Researcher: The target is the ribosome maturation factor RimP from a Marinimicrobia bacterium, possibly one domain of it: MDRINNIIAEIMPKDLVLIDLEQDKSSIRIIVDSVKSVDLDTTAYIAKKIRNSESLNKYLPEDFQLEVSSPGIDSPLTHPFQYKKNIGRQLKIKESSTSNKIKAKLTQVIEDGIVVIDNKGKTIKFKFDEIESATIITVF

The starting design is an 88-residue minibinder: DDLDVEFMFVIDRGDDRVYRGTLTATRDDSDSADLEKTFRNDDGQRFTLRFHRPRTVEVEFPDGKTVTLPDGHALDPSDFRIFLEELQ

Predicted complex (target, then binder):
């Protein structure tokens, strides 16, 4: 919910971004990412801060289950830095306005979007707001 | 083109037991059949990983409790490495 999301987002250090949050009555599962590498010490630190948050105590049982992880390969790219970390990778891109899906190699991240090359060698530019979703794929 | 994926995770079960680990595997486009593997960590604790279609991984802890890793883990169950330890 908005309240739990806001509390958890405020716990994040400046260089760590809350990518996704799923919750039910008794559990929270979050995905975090960073321009730097995300390591086990960082994920453990965040988990400890969330467990010890007095603000969350109002909304969750004392024994709530918590999972903190780095993004899986199927996680959508949602921030410019995530695209930058994956230059050279094949992407499946769904366009916002048309819902068209294309497969293309990410070659560059620019100020307001990305540049990709499709399997025919055509260069295509997308503004970030023209991308409904983008995920990494292994086959072109 | 094969893609090695490394996931770092912490599982706080809410009973004062906290676990951390990494799972490294090749991405599997085809969603392999279900698989179950039992292993021991360096401290002798026994864990079981269960890979379920389409892309779910469960961890069973020594006390029999289970936790599902977050969505988005599409991993080849036939070629993986796991590190898992209990904190404190």
């Amino acid at each position: 919910m908005d309240r739990i999301n806001n509390i958890i987002a405020e716990i994040m250090p400046k260089d760590l971004v809350l990518i996704d949050l799923e919750q039910d009555k008794s559990s929270i599962r979050i995905i975090v990412d960073s321009v730097k590498s995300v390591d086990l010490d960082t994920t453990a630190y965040i988990a400890k801060k969330i467990r010890n948050s007095e603000s969350l105590n109002k909304y969750l049982p004392e024994d709530f289950q918590l999972e903190v992880s780095s993004p899986g390969i199927d996680s959508p790219l949602t921030h410019p830095f995530q695209y930058k970390k994956n230059i050279g990778r094949q992407l499946k891109i769904k366009e916002s306005s048309t819902s068209n899906k294309i497969k293309a190699k990410l070659t560059q991240v620019i100020e307001d979007g990305i540049v990709v090359i499709d399997n025919k060698g055509k260069t295509i530019k997308f503004k970030f707001d023209e991308i409904e979703s983008a995920t990494i794929i292994t086959v072109f | 083109d094969d893609l090695d994926v490394e996931f770092m995770f912490v599982i706080d079960r809410g009973d004062d037991r906290v676990y951390r680990g990494t799972l490294t595997a090749t991405r599997d486009d085809s969603d392999s059949a279900d698989l179950e593997k039992t292993f021991r960590n360096d401290d002798g604790q026994r864990f079981t990983l269960r890979f379920h279609r389409p892309r779910t991984v469960e961890v069973e802890f020594p006390d029999g409790k289970t936790v599902t890793l977050p969505d988005g883990h599409a991993l080849d169950p036939s070629d993986f490495r796991i590190f898992l330890e209990e904190l404190q």

Where does it sit?

Modeller: Every structure and binding effect here is a computational prediction, not a measurement. The binder's first strand pairs with an edge of the target's sheet, with backbone hydrogen bonds from binder M8, V10 and D12 to target S70, V68 and L66. Alongside is a helical surface, where target L40, T43, A44 and A47 offer packing, and target D41 and R51 form salt bridges with binder R20 and D12. Further along, the target loop from S70 to D74 meets binder L3, V5, F7, R27, R55 and H73.

Researcher: With that design as the baseline, what does M8N do in the first strand?

Modeller: It is predicted to be deleterious. Methionine rests against target V38, D39 and L40 while its backbone pairs with target S70. With the shorter, polar asparagine, the binder cannot be placed reliably. Lost nonpolar contact may be the cost in this sequence, but there are no dependable new contacts to confirm it.

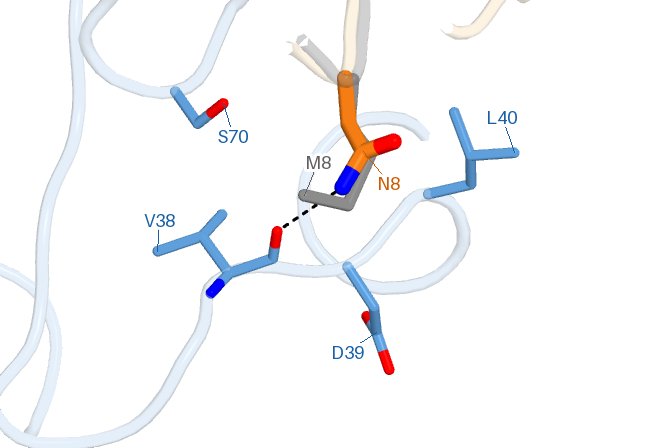
Binder M8N near target V38, D39, L40 and S70, with the old side chain gray, the new one orange and target residues blue. The close-ups each come from a single predicted structure, whose polar contacts are dashed; only those that persist from model to model count as bonds in the text.

Researcher: What about F61L, in the fifth strand?

Modeller: The calculation strongly disfavors it. Binder F61 has no stable contact with the target, yet the leucine variant has no convincing binding mode. The aromatic ring may support the binder's own fold in a way the smaller leucine cannot.

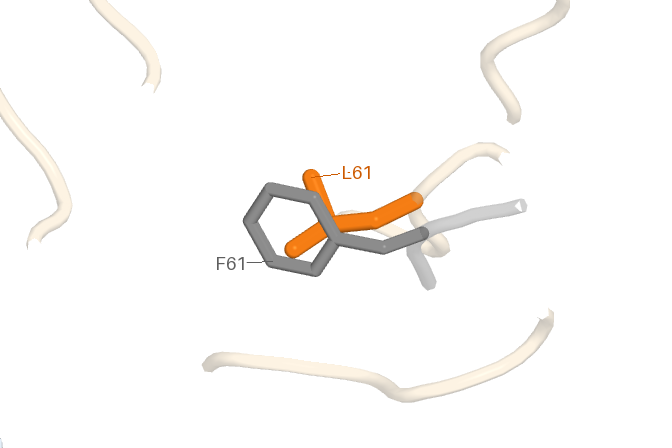
Binder F61L, with no target residue close enough to be drawn.

Researcher: How does the trial combining F7N and M8N fare?

Modeller: It gives a better predicted binder, and both substitutions enter the baseline. Binder F7 lay against target P71 and G72; N7 still touches G72 and adds a hydrogen bond to the backbone of target S70. Binder N8 preserves the strand pairing and the contact with target D39 and L40, and hydrogen-bonds to the backbone of target V38. Elsewhere, binder V67 gains target Q65, while binder L3, T22 and T68 lose contacts with target I73, L40 and R29, respectively.

Small amides seem to suit the exposed backbone of these target loops. Since M8N alone underperforms, the residue at position 7 matters, but without F7N alone we cannot say whether N8 adds anything.

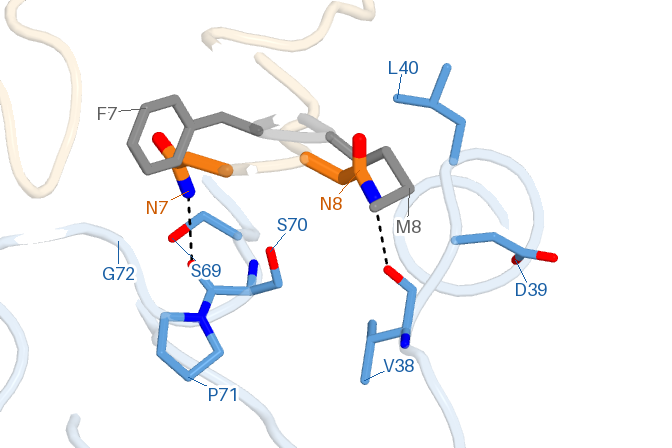
Binder F7N and M8N beside target V38 to L40 and S69 to G72.

Researcher: Binder D28 is in a loop. What happens with D28Y?

Modeller: It underperforms badly in silico. The aspartate only grazes target T138 and V139, and with tyrosine the binder's placement becomes uncertain. So little direct contact is at stake that an effect on the shape of the binder's loop seems more plausible.

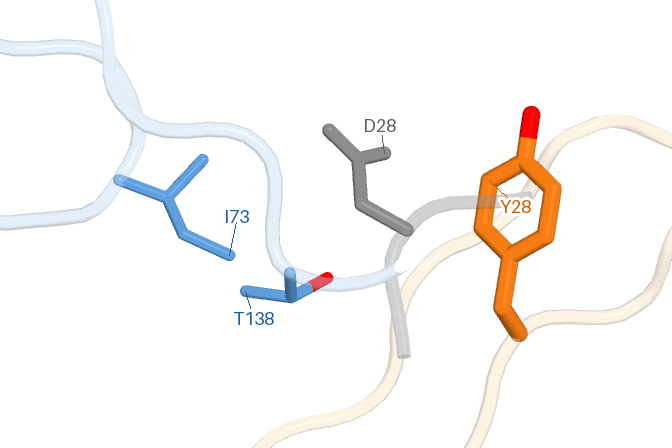
Binder D28Y laid onto the earlier design's pose, near target I73 and T138.

Researcher: And D28R at the same position?

Modeller: This is a much poorer predicted binder. Arginine merely brushes target T138, and the binder shifts on the target. Binder R13 gains a hydrogen bond to target Q65, but binder V67 leaves that residue, binder R20 loses its salt bridge to target D41, and binder F83 comes off target L40. Those losses along the helical surface may outweigh the new bond.

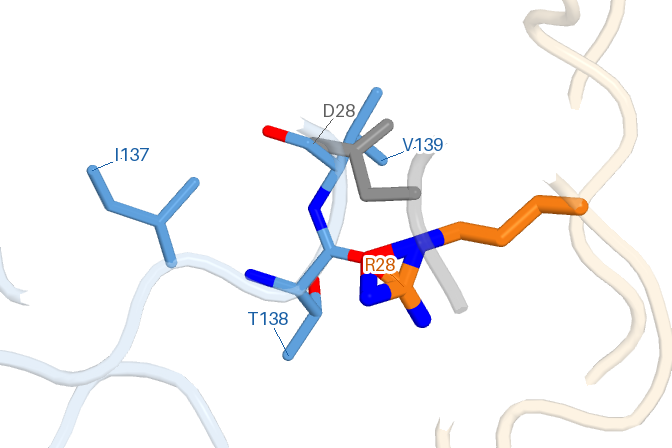
Binder D28R near target I137, T138 and V139, with the old binder laid onto the new pose.

Researcher: What about D28H together with V10L in the first strand?

Modeller: The pair is predicted to be strongly deleterious. Like valine, binder L10 meets target T43, A44 and A47 and pairs with target V68, while binder H28 reaches target F140. The binder shifts again, and its R20, V67 and F83 lose the same contacts as with D28R. New ones link binder I11, D12 and D76 to target Q65, R51 and R29, respectively. Leucine might crowd the helix, but replacing D28 is costly on its own, so the blame cannot be assigned to V10L.

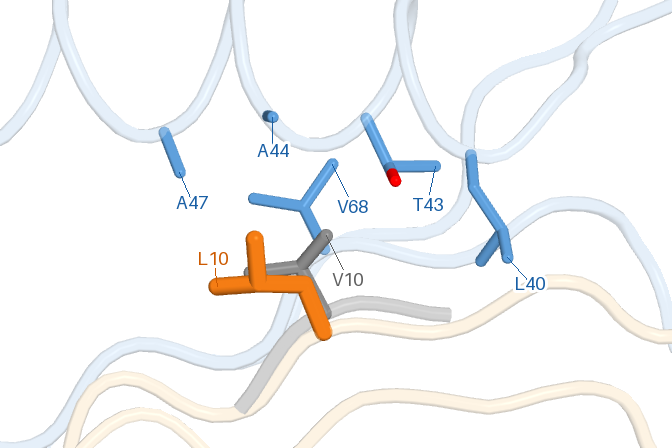
Binder V10L among target L40, T43, A44, A47 and V68.

Researcher: How does the loop substitution L35V compare with the baseline?

Modeller: It is predicted to be neutral and is not carried forward. Neither leucine nor valine makes lasting contact with the target. Binder D28 picks up a contact with target I73, to no evident advantage.

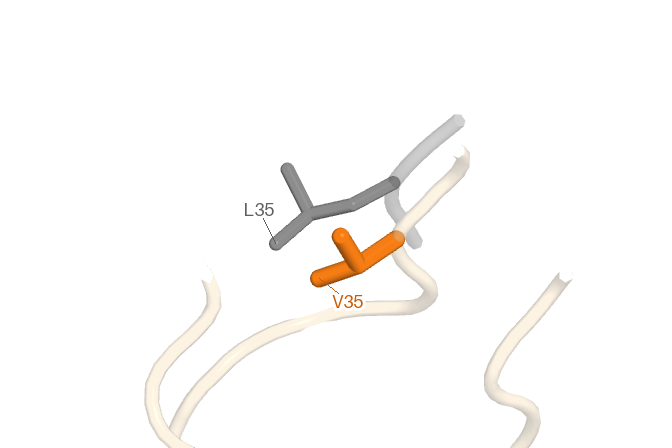
Binder L35V, with no target residue near enough to show.

Researcher: What does A25S do in the second strand?

Modeller: It is heavily disfavored by the calculation. The alanine methyl sits against target I73, and the serine variant has no well-defined position on the target. A likely reason is that a hydroxyl gives up water to enter this spot and gets no hydrogen bond from an isoleucine side chain in return.

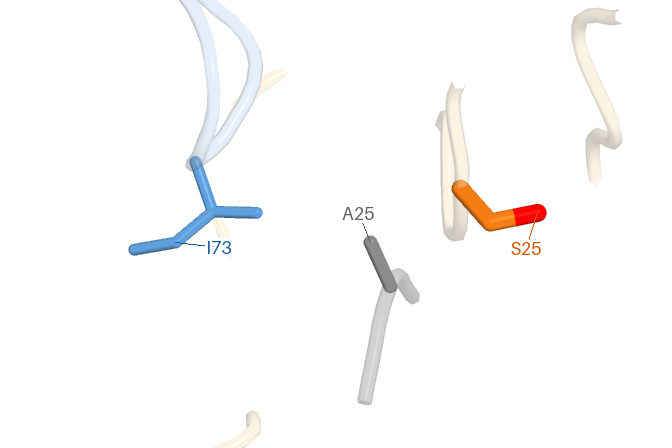
Binder A25S next to target I73.

Researcher: And T26V, in the adjoining loop?

Modeller: That makes a far poorer predicted binder. Threonine only skims target T138 and V139, and the valine variant yields no trustworthy complex, so the contacts do not explain it. As the two side chains are similar in size, the hydroxyl may matter within the binder.

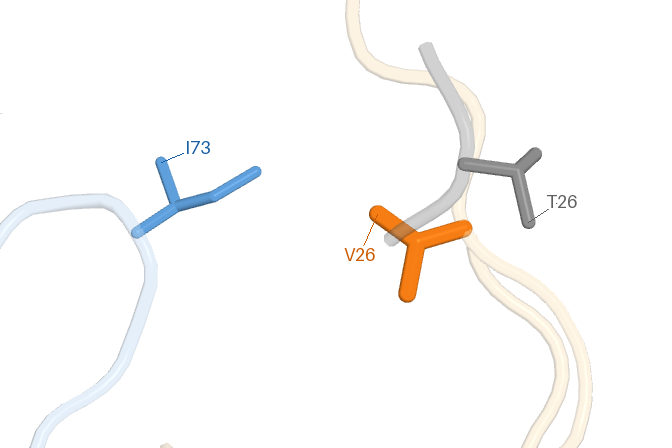
Binder T26V laid onto the earlier design's pose, with target I73.

Researcher: What comes of two loop substitutions together, R55E and G72V?

Modeller: They underperform in silico. Binder R55 lies against target D74, whereas E55 has no consistent partner, as might be expected for an acid placed near another acid. Binder G72 scarcely reaches target D74, and V72 makes only glancing contact with target R29, G72, D74 and S75. Binder N7 gains a hydrogen bond to target S70, and binder R27 meets target F140. The charge reversal is a reasonable suspect, though this trial cannot separate it from the loss of a flexible glycine.

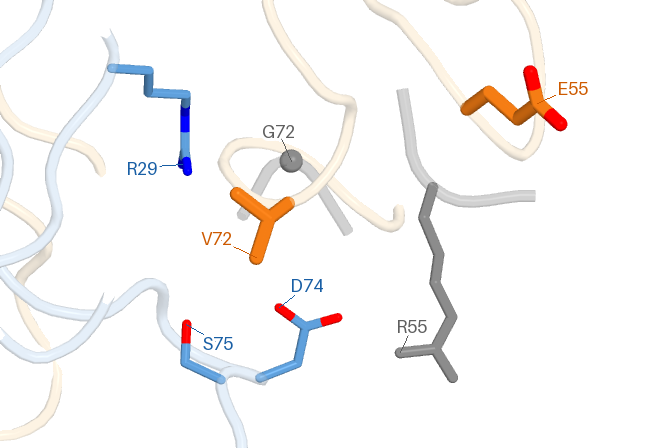
Binder R55E and G72V with target R29, D74 and S75.

Researcher: Back in the first strand, what is the effect of N7D?

Modeller: It is predicted to be highly deleterious. Binder N7 hydrogen-bonds to the backbone of target S70 and touches target G72; with aspartate, no reliable arrangement emerges. Aspartate has nearly the same shape but lacks the amide's donor group, and its charge probably sits poorly beside the target's backbone carbonyls.

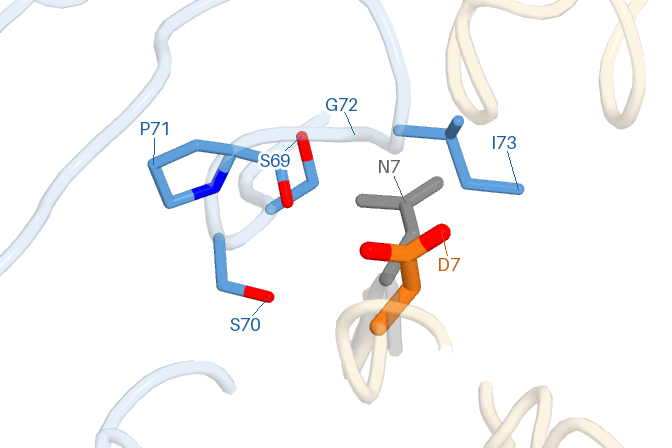
Binder N7D alongside target S69 to I73.

Researcher: And V5L, in the same strand?

Modeller: It outperforms the baseline in silico and is carried forward with F7N and M8N. Valine contacts only target I73, while leucine also reaches target R89 and I136. The longer nonpolar side chain appears to fill this patch more completely. Nearby, binder N7 gains a hydrogen bond to the backbone of target P71, binder R27 meets target F140, and the backbone of binder A74 bonds to target D74.

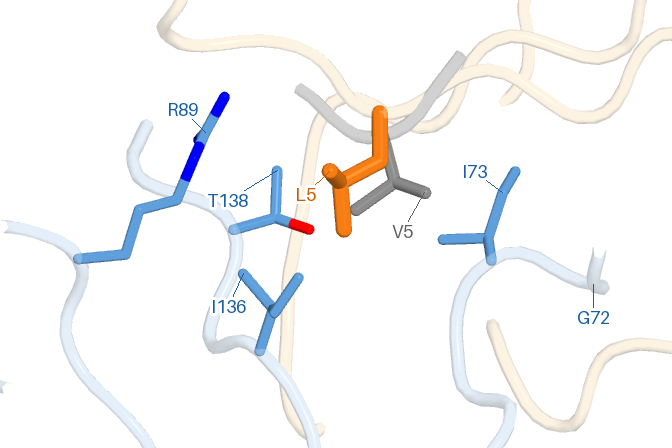
Binder V5L with target G72, I73, R89, I136 and T138.

Researcher: What about F9R, further along that strand?

Modeller: The calculation disfavors it by a wide margin. Phenylalanine lies over target S69, in the middle of the paired strands, and the arginine variant cannot be positioned with any certainty. A flat, uncharged ring may cover this junction better than a flexible, charged chain.

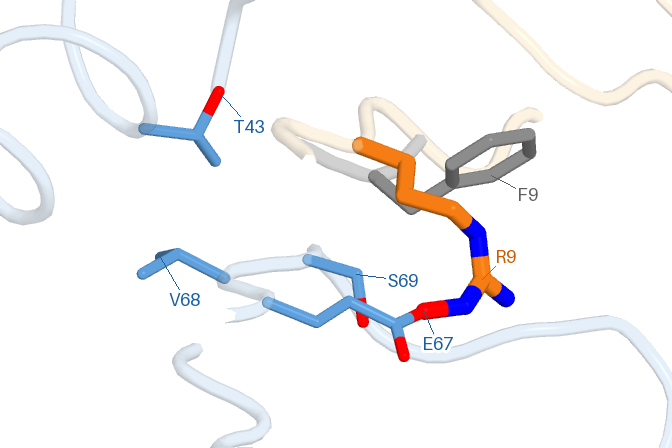
Binder F9R near target T43, E67, V68 and S69.

Researcher: How does A33T, in a loop, turn out?

Modeller: It is predicted to be beneficial and joins the baseline. Neither alanine nor threonine has a persistent contact with the target, so the interface offers no explanation. An effect on the binder's own conformation is possible, but that is conjecture.

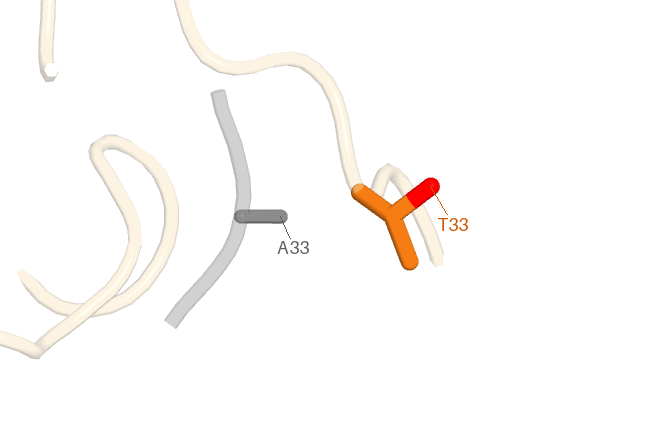
Binder A33T, with the old binder laid onto the new pose and no target residue close enough to draw.

Researcher: What does S78R do in another binder loop?

Modeller: The prediction is neutral, so the baseline keeps serine. Neither side chain engages the target steadily. Binder L75 gains contact with target I73 as binder F80 loses it, and binder V67 and T68 let go of target E67 and R29. These rearrangements seem to have little net effect.

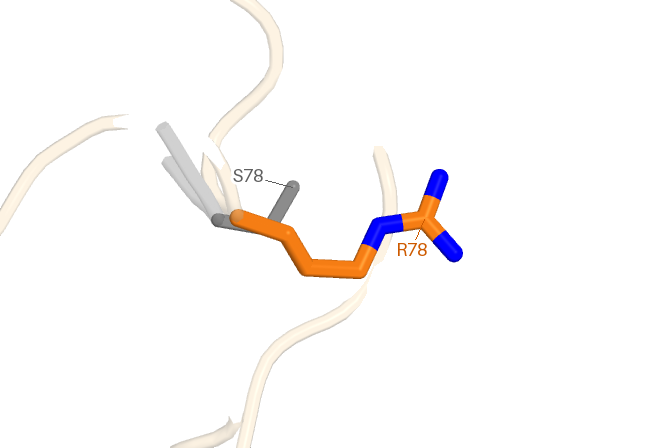
Binder S78R, with no target residue within drawing range.

Researcher: What happens to F9R now that the baseline includes A33T?

Modeller: It is again a much poorer predicted binder. This time its contacts can be read: arginine keeps target S69 and forms a salt bridge with target E67, and the backbone of binder E6 bonds to target S70. However, binder N7 loses hydrogen bonds to target S69 and the backbone of target P71, and binder V67 loses target E67. The new charge pair apparently fails to make up for the missing ring and the disturbed neighbors.

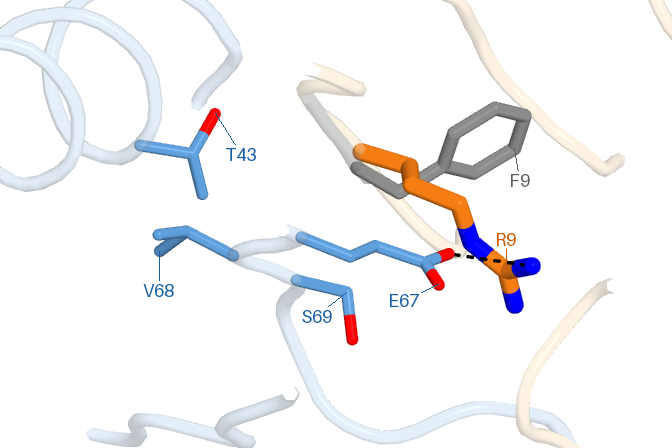
Binder F9R in the design carrying A33T, with target T43, E67, V68 and S69.

Researcher: And L35V on this baseline?

Modeller: Here it is predicted to be severely deleterious. Position 35 still makes no regular target contact, yet binder N7 loses its bonds to target S69 and P71, and binder P70 leaves target E67. The effect is presumably indirect. The same substitution is neutral before V5L and A33T are added, so tolerance in one sequence need not transfer to the next.

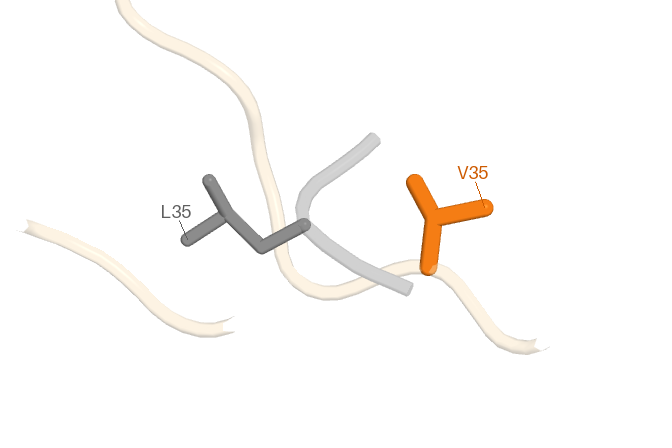
Binder L35V in the design carrying V5L and A33T, with no target residue close enough to appear.

Researcher: What about D12E, in the first strand?

Modeller: It greatly underperforms in silico. Binder D12 forms a salt bridge with target R51 while touching target L66 and pairing with its backbone. Glutamate keeps the charge, but leaves the modelled complex unresolved. Its extra methylene may make it hard to satisfy the salt bridge and the strand pairing together.

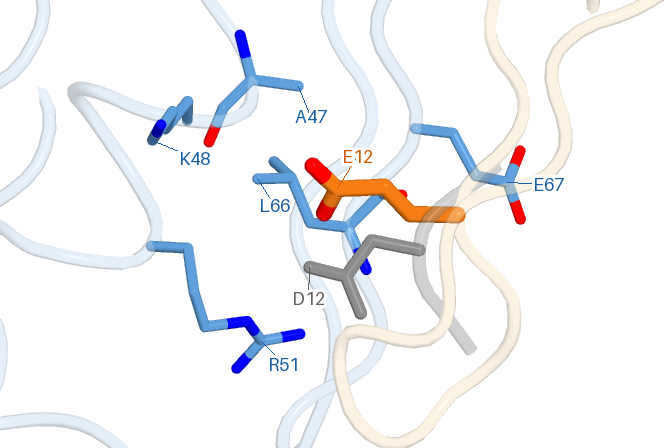
Binder D12E laid onto the earlier design's pose, near target A47, K48, R51, L66 and E67.

Researcher: Which design is best overall?

Modeller: The one carrying V5L, F7N, M8N and A33T. It is a far better predicted binder than the starting design, and its interface is modelled with confidence. Its sequence is: DDLDLENNFVIDRGDDRVYRGTLTATRDDSDSTDLEKTFRNDDGQRFTLRFHRPRTVEVEFPDGKTVTLPDGHALDPSDFRIFLEELQ

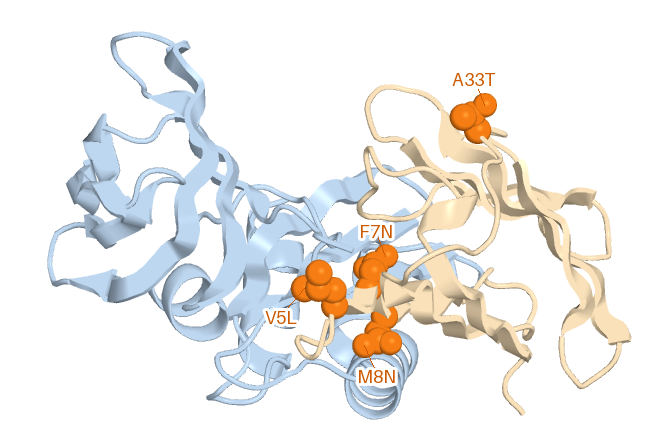
The whole final complex, with the target pale blue, the binder pale orange and the side chains that differ from the start as orange spheres.

Researcher: So what does this target want from a binder?

Modeller: The predictions favor a strand that extends the target's sheet, with binder positions 8, 10 and 12 pairing to target S70, V68 and L66. Along it, they favor leucine at 5 for the patch around target I73, R89 and I136, and asparagines together at 7 and 8 to hydrogen-bond with the target's loop backbone. They prefer phenylalanine to arginine at 9, and aspartate to glutamate at 12, opposite target R51. Valine at 10 fits against the helix, though its role is never isolated.

Around that strand, the best model has nonpolar binder A25 and F80 against target I73, and binder F83 against target L40. Binder R20 and R55 supply positive charges for target D41 and D74.

The predictions argue against an acid at binder position 7, a hydroxyl at 25, and R55E combined with G72V. They also favor keeping binder T26, D28, L35 and F61, and having threonine at 33, although these residues touch the target little or not at all.